Fitting a nanobody to a LytTR family regulator

How does a binder hold a surface where aromatic rings, charges of both signs and exposed backbone lie side by side? Rings favor nonpolar company, while a polar group that gives up its water needs a new partner at the right distance and angle. That is the problem posed by our target, a LytTR family transcriptional regulator from Spirosomataceae, or possibly one domain of it. All the structures and binding effects we will discuss are computed, and none has been measured.

Here is the target: MNNQPLVHVGGRKKFCPSEIILLESDINYTRLHFTDGSMLLTATNLGTLESRFSSFNFFRPNRSCIINLDFMTNYEEETGSIKMENNDTIQISRRRVKPFINFSNKYFNRI

And here is our starting binder, a nanobody of 113 residues: QVQLVESGGGLVQPGRSLRLSCAASGYTSTPRQMAWYRQAPGKQRELVASIRDSGRTYYADSVKGRFTISRDNGKNTVYLQMNSLKPEDTAVYYCNVIFSPYWGQGTQVTVSS

Here is the predicted structure of the unmutated complex.
């Protein structure tokens, strides 16, 4: 039996953070993208979900997205582009670059 | 100084196997995630495989089922077992700690009849 933590995402649904690649704004909903290629729409807003995932190495690079660093495949420093395992490309906003670098360095234990 | 030393490359015929090794030094703690990348001439460097300290792995679609990544967390060493090699696997292979600007010289893998 695996005792992985679960996080509520709305509609009484819970998921392990390791199943989620990224979350994105979709008008009045948040769309979750899962590792198996499936998606879920929830009425829970992105800011609320950011708070719920704050201890699980998720980062909000812009207004419309939260990414799971476990699934980041590349970061293009010159363009500010983040690539994810599902082939989505996410543009980091200028104000978030320094927080992103600091967060990512701590997460990956580079030095 | 951070150093990454790749080894194990060579010239092999299609269908054969190679095992790459990477030693990482200069880190004060075990890296959370280590990875192999490759770069063919005139192409961008691409992620081939990664492994976390938990053992979770990721593989590019082009190598799934043929390549296996593993690591020795106690020694900051990562390995890539490459089976059923194809000419399109020809590239310089690099290891890295994910989100690190430090790169080694790489090790050349050439798959040619």
């Amino acid at each position: 039996m695996n005792n992985q933590p679960l996080v509520h995402v709305g509609g009484r649904k819970k998921f392990c953070p390791s199943e989620i690649i990224l979350l994105e704004s979709d008008i009045n909903y948040t769309r979750l993208h899962f590792t198996d290629g499936s998606m879920l729409l929830t009425a829970t807003n992105l800011g609320t979900l950011e708070s719920r995932f704050s201890s699980f190495n998720f980062f909000r690079p812009n207004r419309s997205c939260i990414i799971n660093l476990d699934f980041m495949t590349n970061y293009e420093e010159e363009t500010g582009s983040i690539k994810m395992e599902n082939n989505d490309t996410i543009q980091i906003s200028r104000r978030r670059v320094k927080p992103f670098i600091n967060f990512s360095n701590k997460y990956f234990n580079r030095i | 100084q951070v150093q990454l030393v790749e080894s194990g490359g060579g010239l092999v015929q299609p269908g054969r196997s190679l095992r790459l090794s990477c030693a990482a030094s200069g880190y004060t703690s075990t890296p959370r995630q280590m990875a192999w990348y490759r770069q063919a001439p005139g192409k961008q460097r691409e992620l081939v495989a990664s492994i976390r300290d938990s053992g979770r792995t990721y593989y590019a679609d082009s190598v799934k089922g043929r390549f296996t990544i593993s690591r020795d967390n106690g020694k900051n060493t990562v390995y890539l077992q490459m089976n059923s090699l194809k000419p399109e696997d020809t590239a310089v292979y690099y290891c890295n700690v994910i989100f690190s600007p430090y790169w080694g010289q790489g090790t050349q893998v050439t798959v040619s009849s």

Numbering runs sequentially along each chain, without an antibody scheme. Each variant is made from the best design so far, which I call the reference, and is compared with it.

We begin with arginine in place of the binder's Tyr58 and tyrosine in place of its Phe99. Tyr58, in CDR2, rests against target Glu85. Phe99, in CDR3, sits among target Tyr75, Phe100, Ile101, Ser104, Phe108 and Arg110, with a backbone hydrogen bond to that arginine. Computed against the reference, the pair is negative for binding. No reliable bound arrangement emerges. A hydroxyl may be costly in such largely nonpolar surroundings, but either replacement could be responsible.

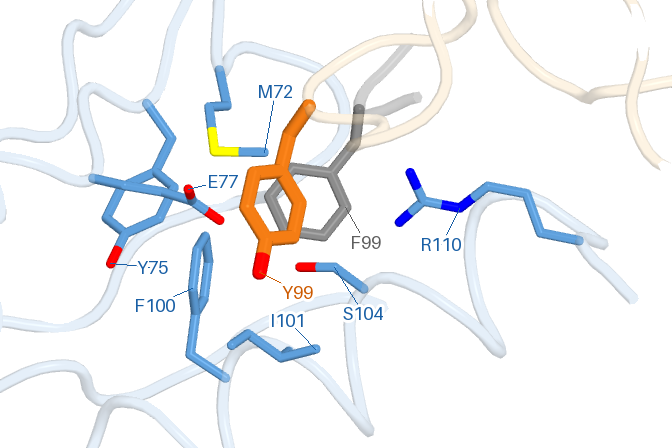
Tyrosine in place of binder Phe99, with the old side chain gray, the new one orange, and target residues including Tyr75, Phe100 and Ile101 blue. In every panel, a dashed line is a polar contact in that particular model; the text goes by what most predictions agree on, which may be fewer bonds.

Next come tyrosine in place of binder Arg56 and tryptophan in place of Phe99, in that same nonpolar cluster. Arg56, in CDR2, hydrogen bonds to the backbone of target Asp70, lies against Phe71 and forms a salt bridge with Glu85. Predicted affinity falls relative to the reference, and the binder's placement is uncertain. Lost charge and added bulk are both plausible causes.

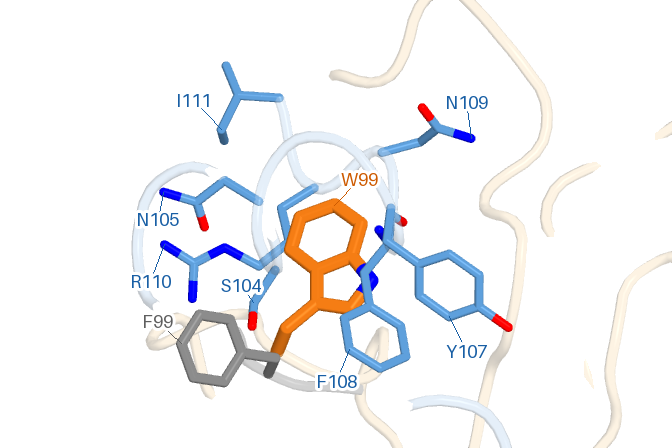
Tryptophan in place of binder Phe99, laid onto the earlier pose near target Tyr107, Phe108 and Arg110.

Now take glycine in place of Pro31, a CDR1 residue that only grazes target Phe108. In this binder, the replacement is predicted to reduce binding, and no clear docking position remains. So faint a contact explains little, though proline may help hold the loop in shape.

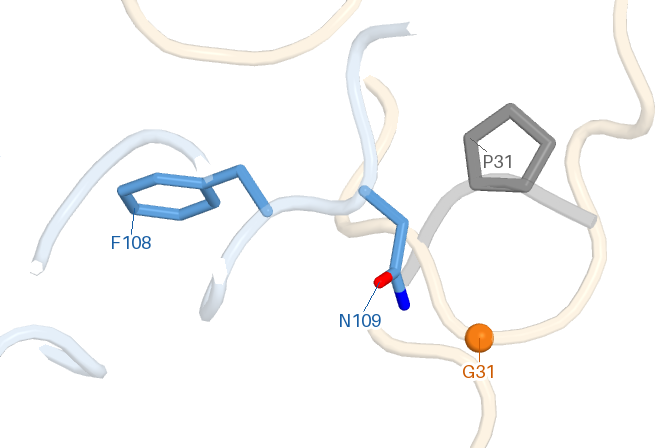
Glycine in place of binder Pro31, laid onto the earlier pose near target Phe108 and Asn109.

Staying in CDR1, we have glycine in place of Thr28, which brushes target Ile111, and isoleucine in place of Arg32, which lies against target Tyr107 and Phe108. Against the target, this variant is predicted to perform better than the reference, so both replacements carry forward.

Gly28 remains peripheral, while Ile32 meets target Phe108 and Arg110. Binder Gln33 and Arg52 gain hydrogen bonds to the target backbone at Thr73 and Leu69, respectively, and framework Leu47 reaches target Asn74, although Arg52 loses its salt bridge to target Asp70. Removing a positive charge near Arg110 may be what helps, but we cannot exclude a contribution from the glycine.

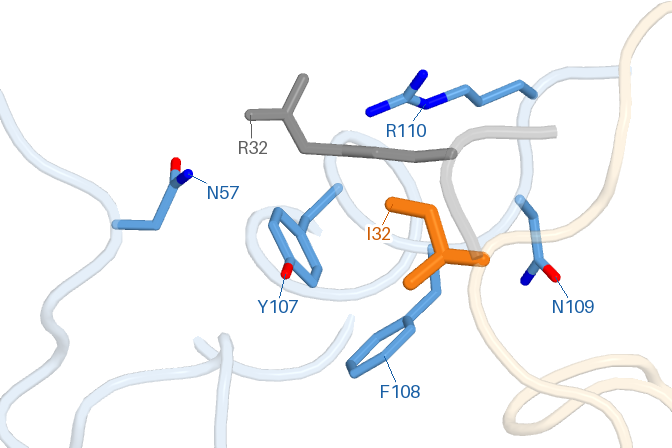
Isoleucine in place of binder Arg32, beside target Tyr107, Phe108 and Arg110.

The next variant has arginine in place of binder Ile32, the neighbor of target Phe108 and Arg110, and isoleucine in place of binder Phe99, which now touches target Met72, Tyr75, Phe100, Ile101, Ser104 and Phe108. This binder is expected to stick less well than the reference. Arg32 makes hydrogen bonds to the target backbone but brings its charge close to target Arg110. Ile99 misses target Met72 and Ile101, and binder Gln33 and Arg52 each lose a hydrogen bond. Repulsion and poorer packing may both contribute.

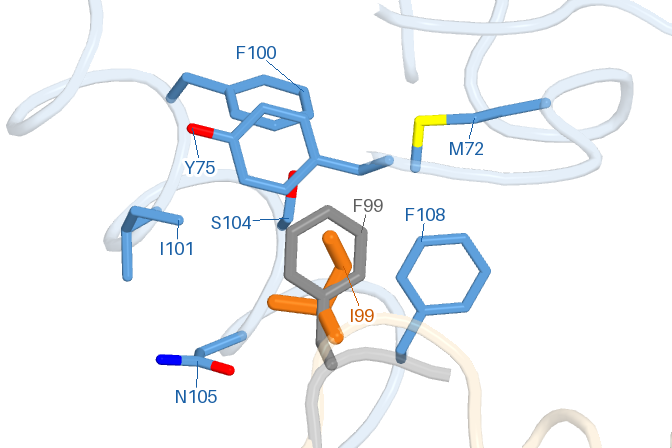
Isoleucine in place of binder Phe99, among target Met72, Tyr75, Ile101 and Phe108.

Consider proline in place of binder Arg56, the partner of target Asp70, Phe71 and Glu85. In this model, that single replacement appears to leave the binder far worse at binding, with no dependable bound structure. Proline has neither the charge nor the hydrogen bond donors of arginine, and it may also distort CDR2.

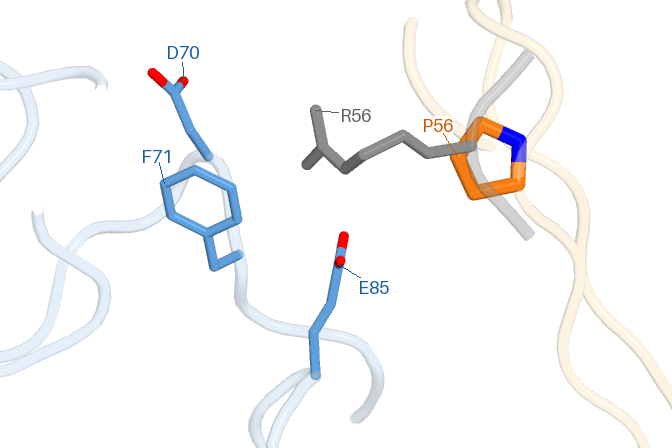
Proline in place of binder Arg56, near target Asp70, Phe71 and Glu85.

What about lysine in place of that same Arg56, together with leucine in place of binder Phe99 in the nonpolar cluster? Computed affinity decreases relative to the reference. Lys56 keeps the salt bridge to target Glu85 but loses Asp70 and Phe71, while Leu99 falls short of target Met72 and Ile101. Binder Gln33 and Tyr58 also lose hydrogen bonds, though Ile32 gains one. Each replacement seems to do only part of the original residue's job.

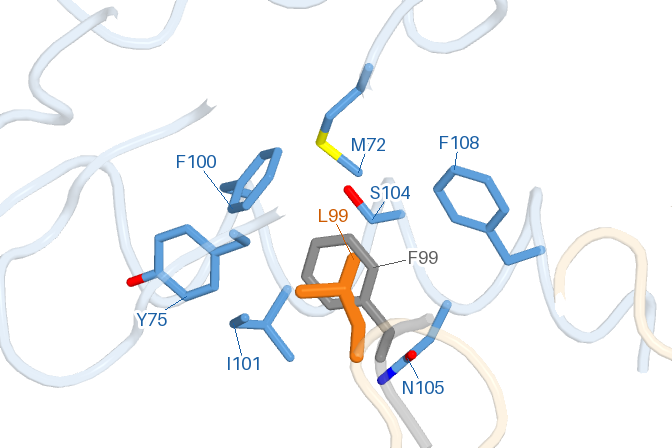
Leucine in place of binder Phe99, among target Met72, Tyr75, Phe100 and Ile101.

Now we have leucine in place of Tyr27, a CDR1 residue that skims target Ile111, and leucine in place of binder Arg56, opposite target Asp70 and Glu85. The computed effect is strongly negative for binding, and the complex is poorly defined. Leucine cannot supply arginine's polar bonds, which makes position 56 the likelier cause, although this pair does not isolate it.

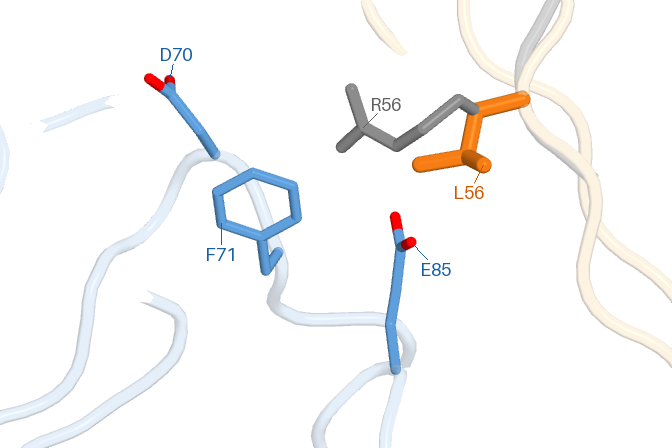
Leucine in place of binder Arg56, laid onto the earlier pose near target Asp70, Phe71 and Glu85.

Next is tyrosine in place of Gln33, in CDR1, where glutamine hydrogen bonds to the backbone of target Thr73. Predicted affinity is lower than for the reference. Yet tyrosine keeps that bond and adds packing against target Thr73 and Phe108. The contacts do not explain this result.

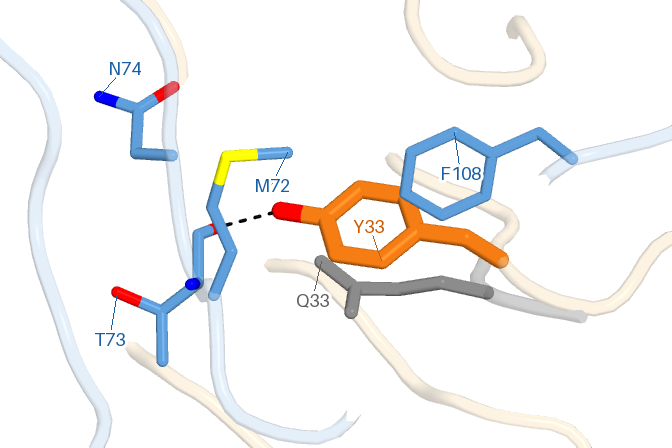
Tyrosine in place of binder Gln33, beside target Thr73 and Phe108.

Take glycine in place of binder Arg56, with its bonds to target Asp70 and Glu85, and threonine in place of Val97, a CDR3 residue with no lasting target contact. In this binder, the pair sharply reduces predicted binding, and no convincing complex forms in the model. Removing the arginine side chain is the obvious suspect, though threonine could act indirectly.

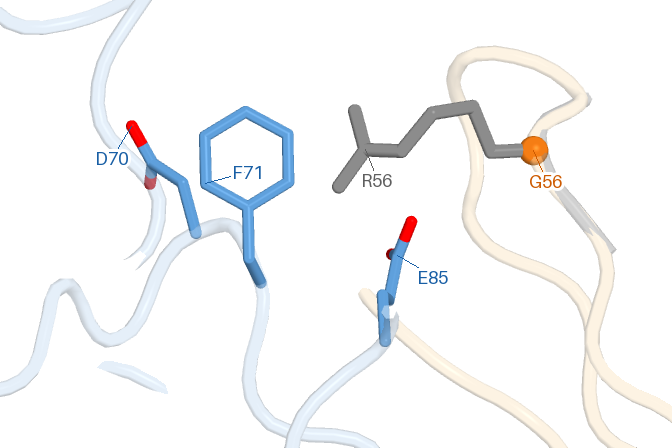
Glycine in place of binder Arg56, laid onto the earlier pose near target Asp70, Phe71 and Glu85.

Then comes asparagine in place of binder Tyr58, which now leans on target Thr73 and hydrogen bonds to Asn87. Against the target, the modelled variant performs about on par with the reference, which we keep. Asn58 still touches Thr73 but gives up the hydrogen bond, suggesting that neither that bond nor the ring is essential.

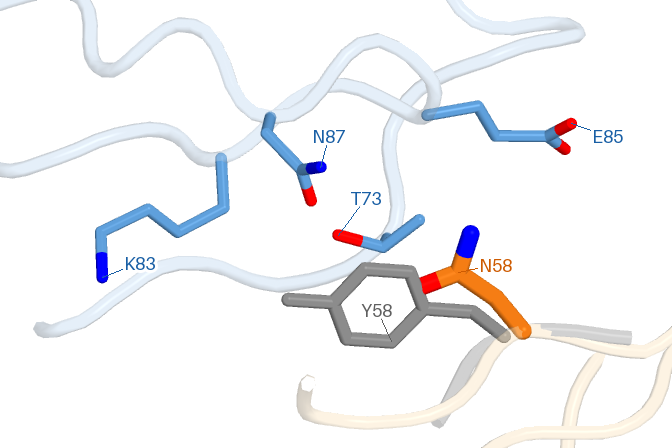
Asparagine in place of binder Tyr58, near target Thr73, Glu85 and Asn87.

Also in CDR2, consider histidine in place of Arg56 and alanine in place of Tyr58. Between them, the old residues touch target Asp70, Phe71, Thr73, Glu85 and Asn87. The binder bearing both is predicted to stick far less well than the reference, and it cannot be placed reliably. Histidine is shorter than arginine and mostly neutral, so it probably cannot sustain the salt bridge, and alanine may cost further packing.

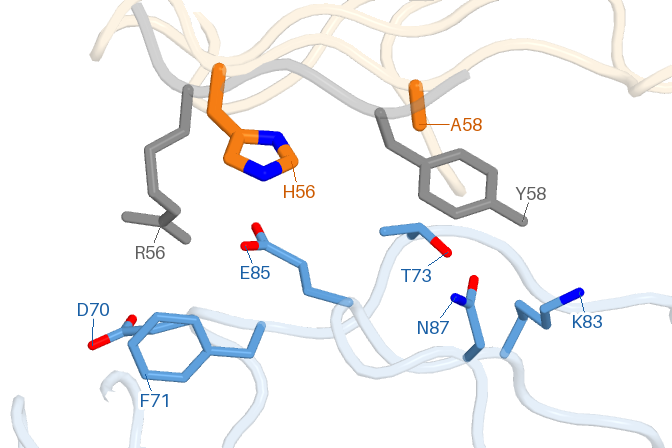
Histidine in place of binder Arg56 and alanine in place of Tyr58, near target Asp70, Thr73 and Glu85.

Our next variant has threonine in place of Ser29, in CDR1, and valine in place of Ile98, in CDR3. The serine hardly reaches target Arg110, while the isoleucine rests on target Asn74 and Phe108. In this model, the binder appears no better or worse at binding, and the reference stays. Thr29 gains a hydrogen bond to target Asn109, Val98 loses touch with target Asn74, and binder Gln33 loses its bond to target Thr73. These changes may roughly cancel.

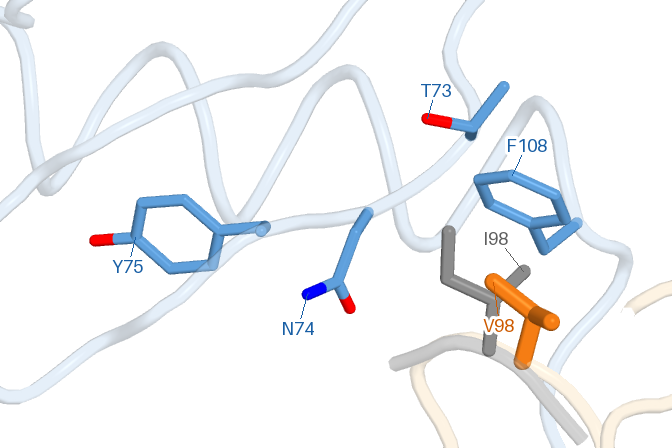
Valine in place of binder Ile98, beside target Asn74 and Phe108.

Now take proline in place of binder Ile32, which contacts target Phe108 and Arg110, and tryptophan in place of binder Tyr58, which contacts target Thr73 and Asn87. Computed against the reference, this is strongly negative for binding. Pro32 trades target Phe108 for Tyr107, and Trp58 trades the Asn87 bond for contact with target Glu85. Binder Gln33 switches from target Thr73 to Asp70, and binder Leu47 and Arg52 lose contacts too. Either replacement may have shifted how the whole binder sits.

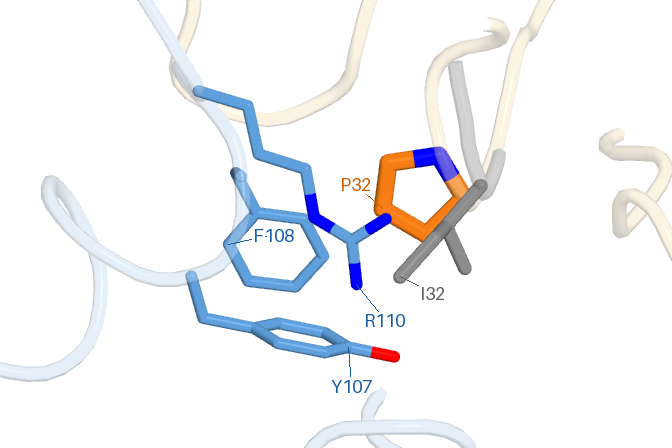
Proline in place of binder Ile32, with the old binder laid onto the new pose, near target Tyr107, Phe108 and Arg110.

Here is tryptophan in place of binder Phe99 on its own, in the cluster around target Met72, Tyr75 and Phe108. Predicted affinity drops below that of the reference. Tryptophan touches all the same target residues, so the contacts alone give no reason. Its larger ring may fit less comfortably.

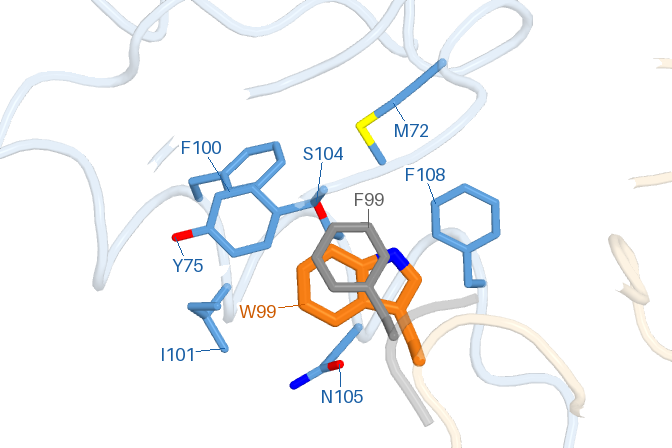
Tryptophan in place of binder Phe99, among target Met72, Tyr75, Phe100 and Phe108.

Next door, we have asparagine in place of binder Ile98, which lies against target Asn74 and Phe108. In this binder, the replacement is predicted to boost binding, and the variant becomes our reference.

Asn98 itself keeps only the Phe108 contact. But framework Tyr37 gains a hydrogen bond to target Asn74, and binder Phe99 exchanges target Tyr75 and Phe100 for Thr73 and Asn74. Binder Gln33, meanwhile, loses its bond to Thr73. The benefit may be indirect, with a small polar residue letting its neighbors settle against this target strand.

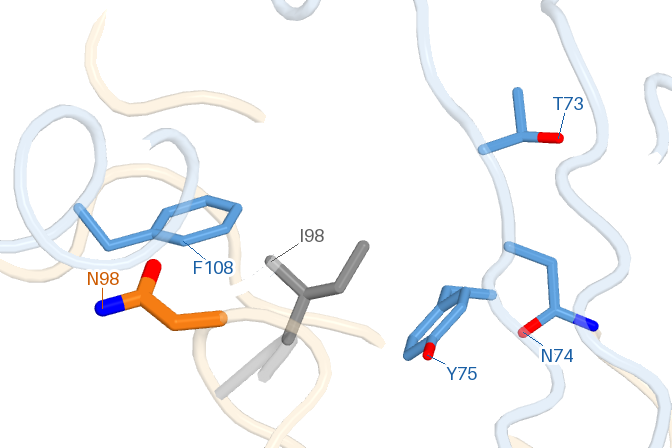
Asparagine in place of binder Ile98, near target Thr73, Asn74, Tyr75 and Phe108.

On this background come tyrosine in place of binder Gln33, now only brushing target Met72 and Thr73, and asparagine in place of binder Tyr58, which touches target Thr73, Glu85 and Asn87. The binder bearing both is expected to stick better than the reference, and both carry forward.

Tyr33 packs against target Thr73 and restores the hydrogen bond to its backbone. Asn58 keeps only the Thr73 contact, and binder Phe99 regains target Tyr75. Recall that, singly and on the earlier reference, this tyrosine was unfavorable and this asparagine neutral. Perhaps tyrosine now supplies a missing bond where before it merely took over an existing one, but we cannot separate the pairing from the new background.

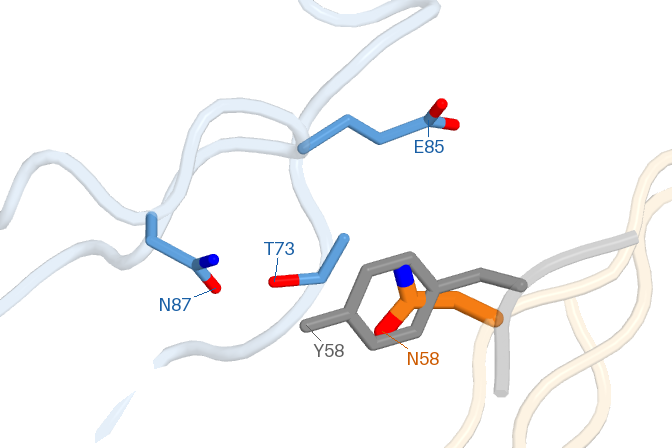
Asparagine in place of binder Tyr58, beside target Thr73, Glu85 and Asn87.

Consider leucine in place of binder Pro31, which grazes target Arg110, and tyrosine in place of binder Asn98, which contacts target Phe108. In this model, the pair appears to leave the binder far worse at binding. Tyr98 still meets Phe108, and Leu31 finds no steady partner. Target Arg110, however, loses both a backbone hydrogen bond with binder Thr30 and a salt bridge with binder Asp53. Losing proline may reshape CDR1, or the bulky tyrosine may displace the binder.

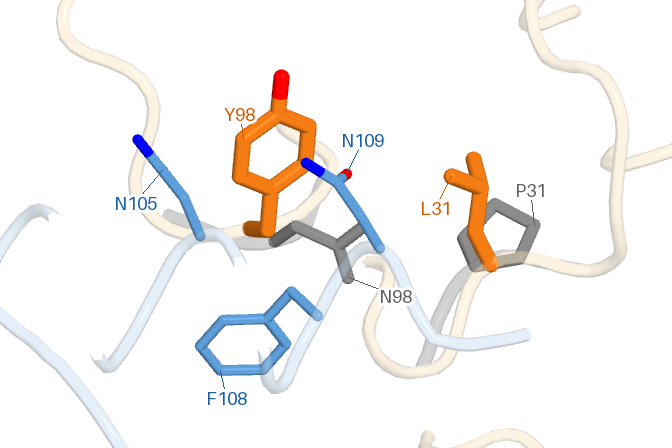
Tyrosine in place of binder Asn98 and leucine in place of Pro31, near target Asn105, Phe108 and Asn109.

Now take glutamine in place of Asp53, the CDR2 partner of target Arg110, and serine in place of binder Phe99, which touches target Met72 through Tyr75 and Phe108. The computed effect is strongly negative for binding, with no trustworthy bound arrangement. One replacement removes a complementary charge and the other a broad nonpolar surface, and either could account for the loss.

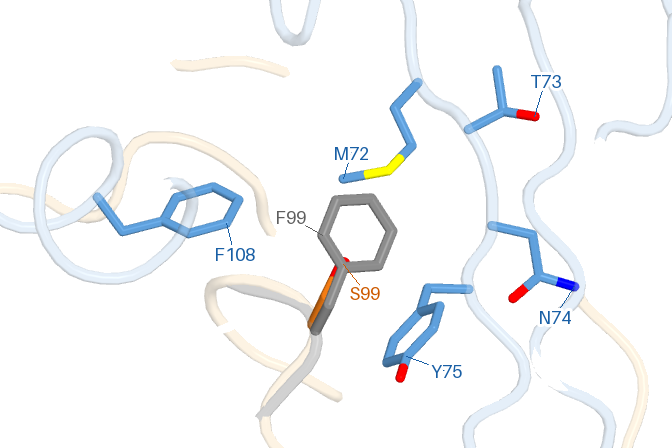
Serine in place of binder Phe99, laid onto the earlier pose near target Met72, Tyr75 and Phe108.

The best design overall therefore has glycine in place of Thr28, isoleucine in place of Arg32, tyrosine in place of Gln33, and asparagine in place of both Tyr58 and Ile98. It is predicted to bind far better than the start, and its interface is modelled with confidence.

Here is its sequence: QVQLVESGGGLVQPGRSLRLSCAASGYGSTPIYMAWYRQAPGKQRELVASIRDSGRTNYADSVKGRFTISRDNGKNTVYLQMNSLKPEDTAVYYCNVNFSPYWGQGTQVTVSS

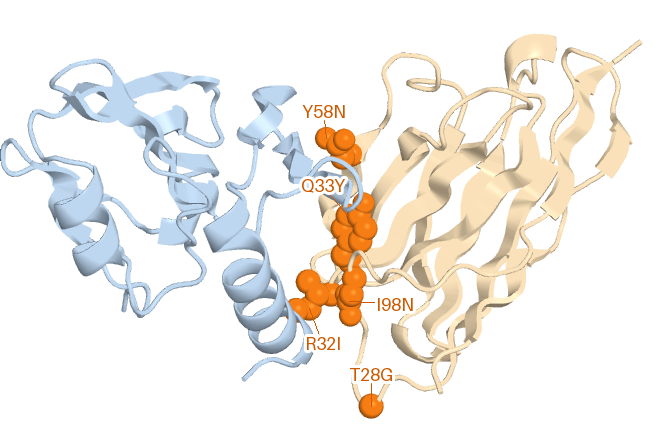
The whole final complex, with the target pale blue, the binder pale orange, and side chains that differ from the start as orange spheres.

So what does this target want? The predictions favor arginine at binder position 56, where one side chain reaches the target's Asp70 backbone, Phe71 ring and Glu85 charge. They favor phenylalanine at 99, against target Met72, Tyr75 and Phe108, and a nonpolar isoleucine at 32, beside target Phe108 and Arg110, though that isoleucine arrives together with binder Gly28. The favored design also keeps binder Arg52 bonded to the target backbone at Leu69, Asp70 and Met72, and binder Thr30 and Asp53 holding target Arg110.

Along the target strand at Thr73 and Asn74, the predictions favor hydrogen bonds from binder Tyr33 and Tyr37, with Tyr33 favored only in the company of small polar asparagines at 58 and 98. They argue against replacing binder Arg56 or Pro31 and against tryptophan at 99. Less directly, because the evidence comes from paired replacements, they discourage smaller side chains or tyrosine at 99, a positive charge or proline at 32, a bulky ring at 98, and removing the negative charge at 53.